A minibinder against Citrobacter TorD

The starting design was an 81-residue, three-helix minibinder modelled against the Citrobacter chaperone protein TorD. Its first helix laid aromatic residues and alanines across a largely hydrophobic surface, while the other two met the target's N-terminal helices. All structures and outcomes here were computed, with none measured by experiment.

Target sequence: MLNVFERSLGRVLRRDSRQLELAADFASLFLLAPPASVSPYAGHYPHTTAAEERLQMNVLLVEQGLAARENEPSDHIAVQLALMARMVAKEEKFSAQYYFLHHHILCWAPLFRDACLVRDNEGFYPQAVNLIVRFMQEDEQYLESLLMDDFYFSSQR

Starting binder: DFELFALFAFFAYFARVSPNLTPEEVEEMKELKERMEELKEEAEEKIEETEDEDEKELLEAILEVVEMIIANLERKIEKAE

Each mutant was made from the best design so far, the incumbent, and compared with it.

The pair Y13I and L32R was predicted to be harmful. Binder Tyr13 had nestled among target Met84, Val88, Phe135 and Met136 and hydrogen-bonded to Asp139, while binder Leu32 had met target Leu2 and Glu6. The mutant could not be placed reliably. Isoleucine lacks tyrosine's reach and hydroxyl, though either swap could have been responsible.

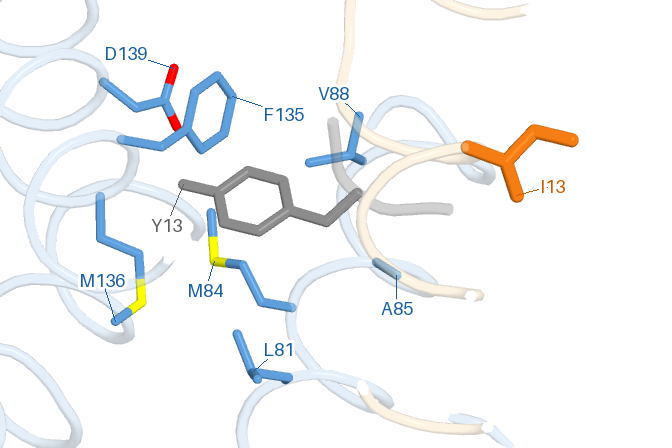
Y13I laid onto the earlier pose, with the old side chain gray, the new one orange, and target residues including Met84, Phe135 and Asp139 blue. Dashes in these pictures mark polar contacts in a single prediction; some don't hold up in repeat predictions, and the text doesn't count them.

E55D came out ahead in the prediction and became the incumbent. The shorter acid kept the salt bridge to target Arg18, and binder Glu42 gained packing against target Leu13 and Arg14. Aspartate may have let this region settle closer.

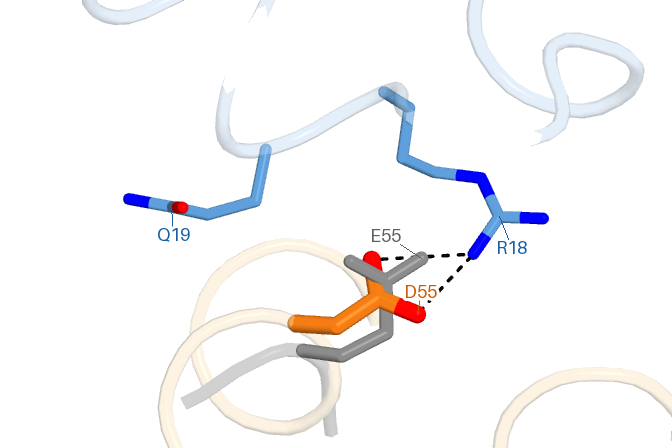
E55D beside target Arg18 and Gln19.

L39R with L59F was far inferior by the score. Binder Leu39 had touched target Glu6; arginine formed a salt bridge there but also approached the like charge of target Arg14. Binder position 59 moved from target Arg18 to Leu13 and Leu20. The pose shifted, and binder Phe10 and Tyr13 lost target Leu131 and Phe135, respectively. Repulsion or added bulk may have disturbed the fit.

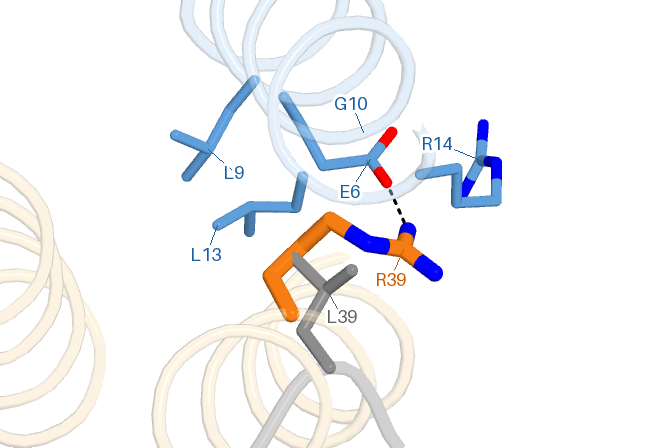
L39R among target Glu6, Leu9, Leu13 and Arg14.

The mutant carrying F5E and L32A came out behind. Binder Phe5 had rested against target Arg69 and Ala78, whereas glutamate made only a salt bridge to Arg69. Alanine at binder position 32 lost target Leu2 and Asn3 and only grazed Glu6. Both swaps removed hydrophobic surface, a plausible cost.

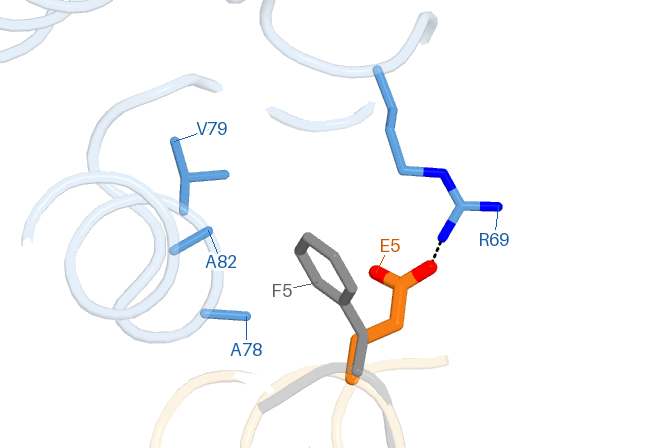
F5E near target Arg69, Ala78 and Ala82.

Together, M36F and V65I were predicted to be helpful, and both were kept. Binder Phe36 retained methionine's contact with target Glu6 and also reached Leu2, while binder Ile65, like valine before it, only brushed target Phe5. Elsewhere the binder gained packing against target Leu9 and Phe124 and lost a hydrogen bond to Asn3. Better hydrophobic coverage may explain the gain, although neither swap was tested alone.

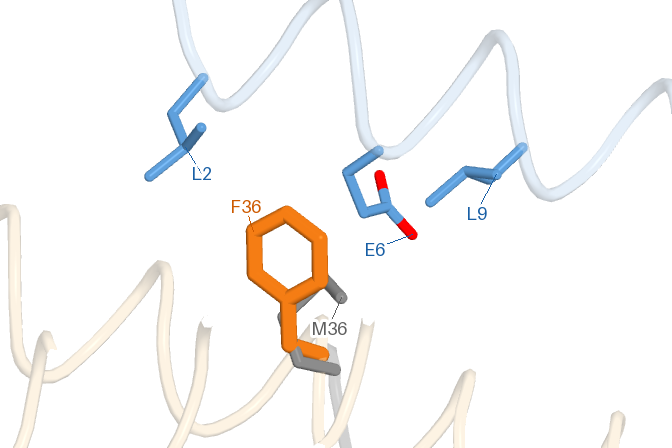
M36F with target Leu2, Glu6 and Leu9.

A12I plus I62K fell far behind in the prediction. Binder Ala12 had sat just within reach of target Ala85, and binder Ile62 had lain against target Leu9 and Leu13. No dependable binding arrangement emerged. Crowding at position 12 or a charge against those leucines could each account for that.

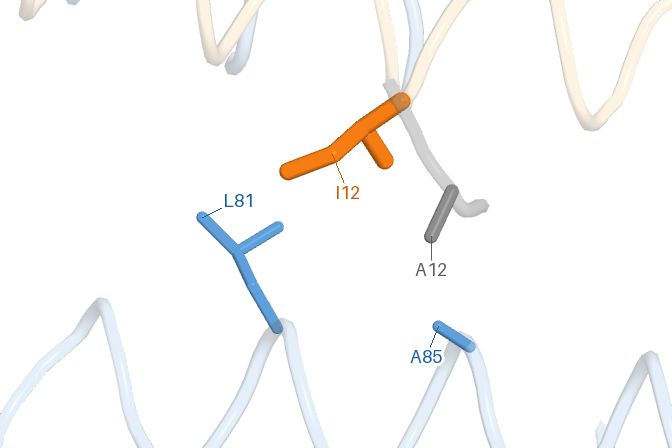
A12I overlaid on the earlier pose, near target Leu81 and Ala85.

The combination of F2M and E3Q was superior by the score and became the incumbent. Binder Phe2 had contacted target Phe26 and His76, whereas methionine only skimmed target Glu72. Binder Gln3 stayed against target Phe26 and made a hydrogen bond to Tyr125, which glutamate had made in the starting design but had since lost. A neutral amide may suit this aromatic patch, but the swaps' contributions were not separated.

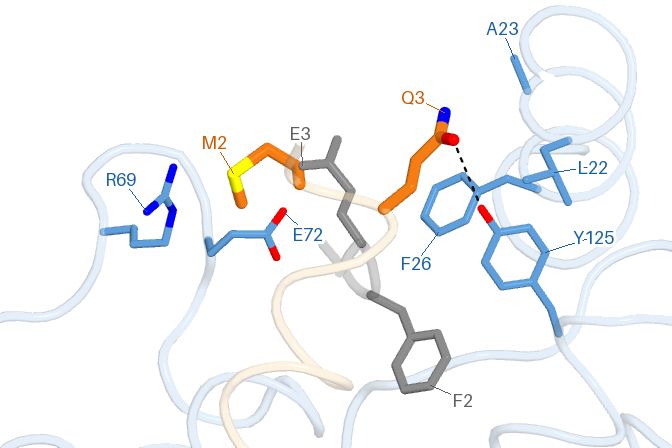
F2M and E3Q, with the old binder laid onto the new pose, near target Phe26, Glu72 and Tyr125.

F5E paired with N20G was predicted to be harmful. Binder position 5 traded its contact with target Ala78 for a salt bridge to Arg69. Binder position 20 had no lasting target contact in either form, so any effect there may have come from loop flexibility.

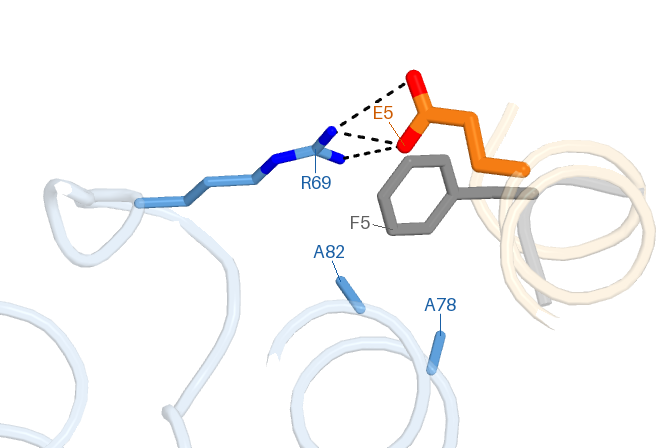
F5E alongside target Arg69, Ala78 and Ala82.

Combining N20G with R35K gave a mutant that was inferior by the score. Binder position 20 again made no consistent contact, and lysine lay against target Glu6 as arginine had. Binder Met2 even gained packing with target Glu72 and Ala78, so the contacts did not explain the loss.

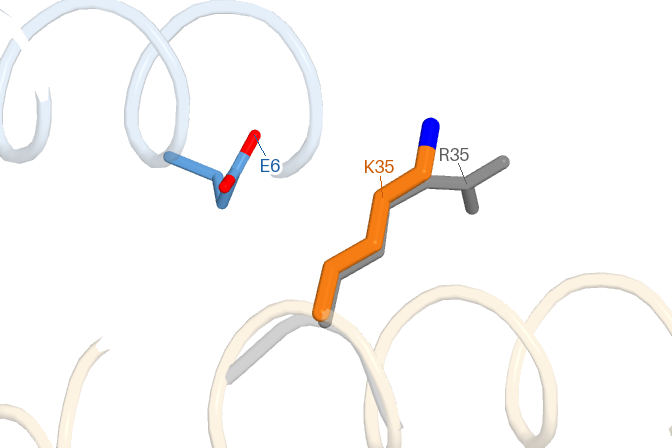
R35K next to target Glu6.

The single swap E42W was predicted to be very harmful. Binder Glu42 had leaned on target Leu13 and formed a salt bridge with Arg14; with tryptophan, the binder's placement became uncertain. Replacing a matched charge with a bulky ring was the likely cause.

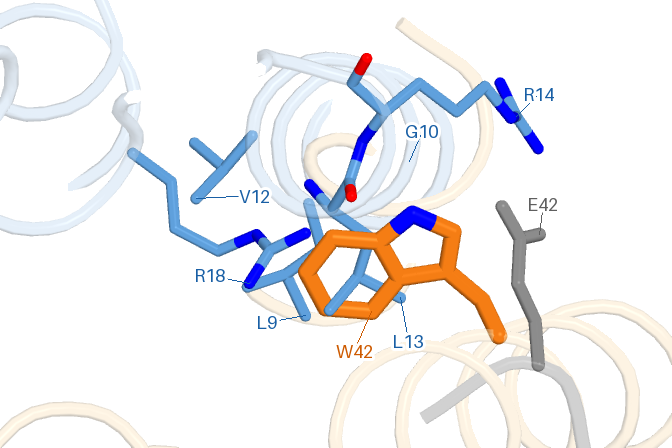
E42W overlaid on the earlier pose, among target Leu9, Leu13, Arg14 and Arg18.

F5L and L7E together came out far behind. Binder Phe5 had covered target Ala78, and binder Leu7 had sat among target Phe5, Phe124 and Ala128. Neither replacement held a stable contact, the pose shifted, and binder Ala9 left target Leu81 and Ala82. Burying a carboxylate in a hydrophobic patch is costly, though losing the ring may also have mattered.

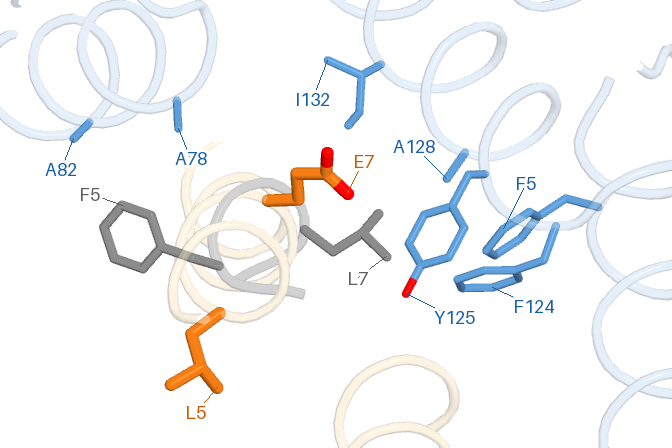
L7E and F5L with target Phe5, Ala78, Phe124 and Ala128.

On its own, F5E was far inferior by the score. Glutamate again paired with target Arg69 and gave up Ala78. In this incumbent, the salt bridge appeared to be a poor substitute for the ring's packing.

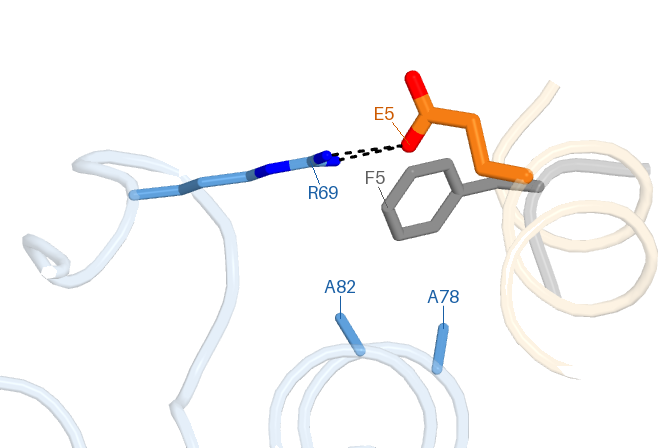
F5E shown with target Arg69, Ala78 and Ala82.

The A9V and F14K mutant finished far behind in the prediction. Binder Ala9 had fitted against target Leu81 and Ala82, and valine kept only Ala82. Binder Phe14 had spanned target Leu2 and Phe135, and lysine kept only Phe135. Binder Leu7 and Phe11 also lost contacts, suggesting that branching, charge or both had loosened the first helix's fit.

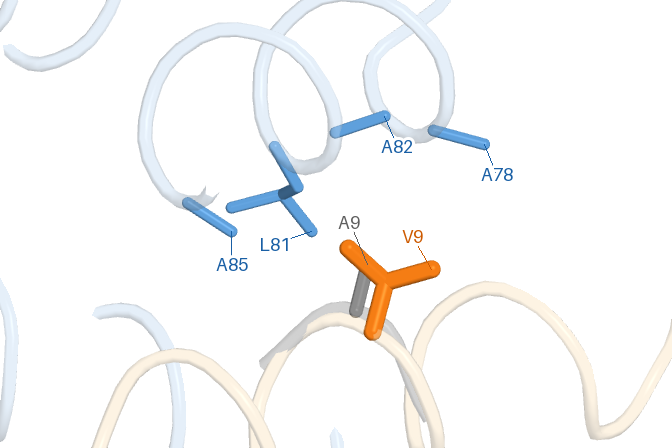
A9V among target Ala78, Leu81, Ala82 and Ala85.

S18R with K46L came out ahead, and both swaps were carried forward. Binder Ser18 had lacked a regular partner, but arginine formed a salt bridge with target Asp139 and lay against Tyr142. Binder Lys46 had been close to the like charge of target Arg18; leucine removed that pairing and touched target Leu13. Either change, or both, could have supplied the gain.

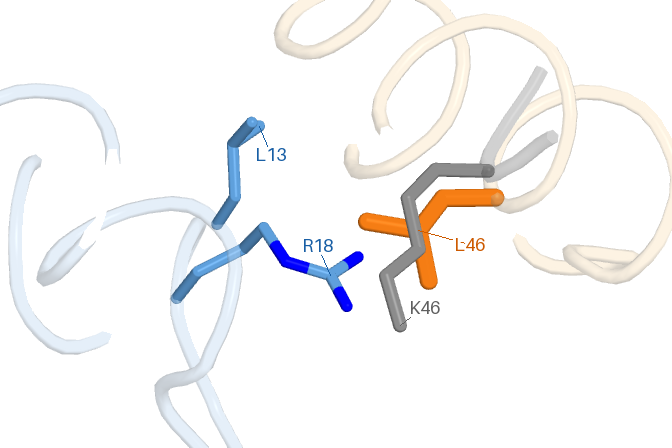
K46L beside target Leu13 and Arg18.

D54G was predicted to be harmless but no improvement, so the incumbent stayed. Binder Asp54 had rested on target Gln19, which glycine scarcely reached. That contact apparently contributed little.

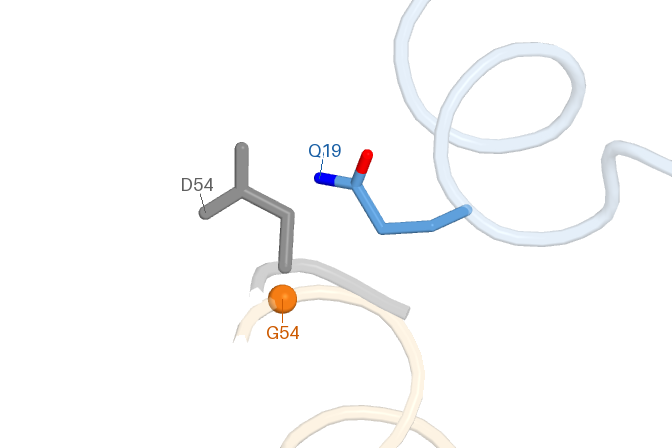
D54G next to target Gln19.

M2P with F5E came out about level and was not kept. Binder Met2 had by then settled against target Glu72 and His76, whereas proline only grazed target Phe26. Binder Glu5 formed its salt bridge to target Arg69 and this time also retained Ala78. That retained packing may explain why glutamate was tolerated alongside proline.

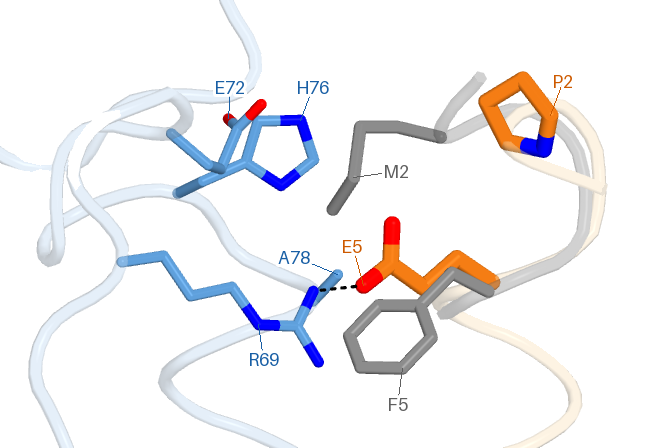
F5E and M2P near target Arg69, Glu72, His76 and Ala78.

The best design overall was the mutant that added S18R and K46L to the earlier E55D, M36F, V65I, F2M and E3Q. It was far superior to the start by the score, and its interface was predicted with confidence.

Final binder: DMQLFALFAFFAYFARVRPNLTPEEVEEMKELKERFEELKEEAEELIEETEDEDDKELLEAILEIVEMIIANLERKIEKAE

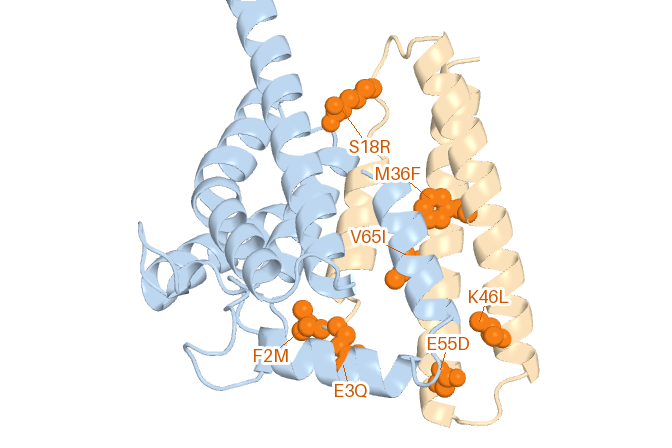
The whole final complex, with the target pale blue, the binder pale orange, and side chains that differ from the start as orange spheres.

The predictions favored a hydrophobic face on the binder's first helix, with Leu7, Phe10, Phe11 and Phe14 covering the patch formed by target Leu2, Phe5, Phe124 and Phe135. The best design kept small alanines at binder positions 9 and 12, and binder Tyr13 supplied both packing and a hydrogen bond to target Asp139. Most evidence for this face came from paired swaps or from contacts alone. Binder position 5 fared best when it covered target Ala78, most dependably as phenylalanine.

Along the target's N-terminal helix, the predictions favored nonpolar side chains at binder positions 32, 36, 39, 46 and 62. Around these hydrophobic patches they favored matched charges: binder Glu42 opposite target Arg14, binder Asp55 opposite target Arg18 and, less certainly, binder Arg18 opposite target Asp139. The changes to avoid, by the same predictions, were charges on the hydrophobic faces, positive residues near target Arg14 and Arg18, and a bulky ring in place of the acid at binder position 42.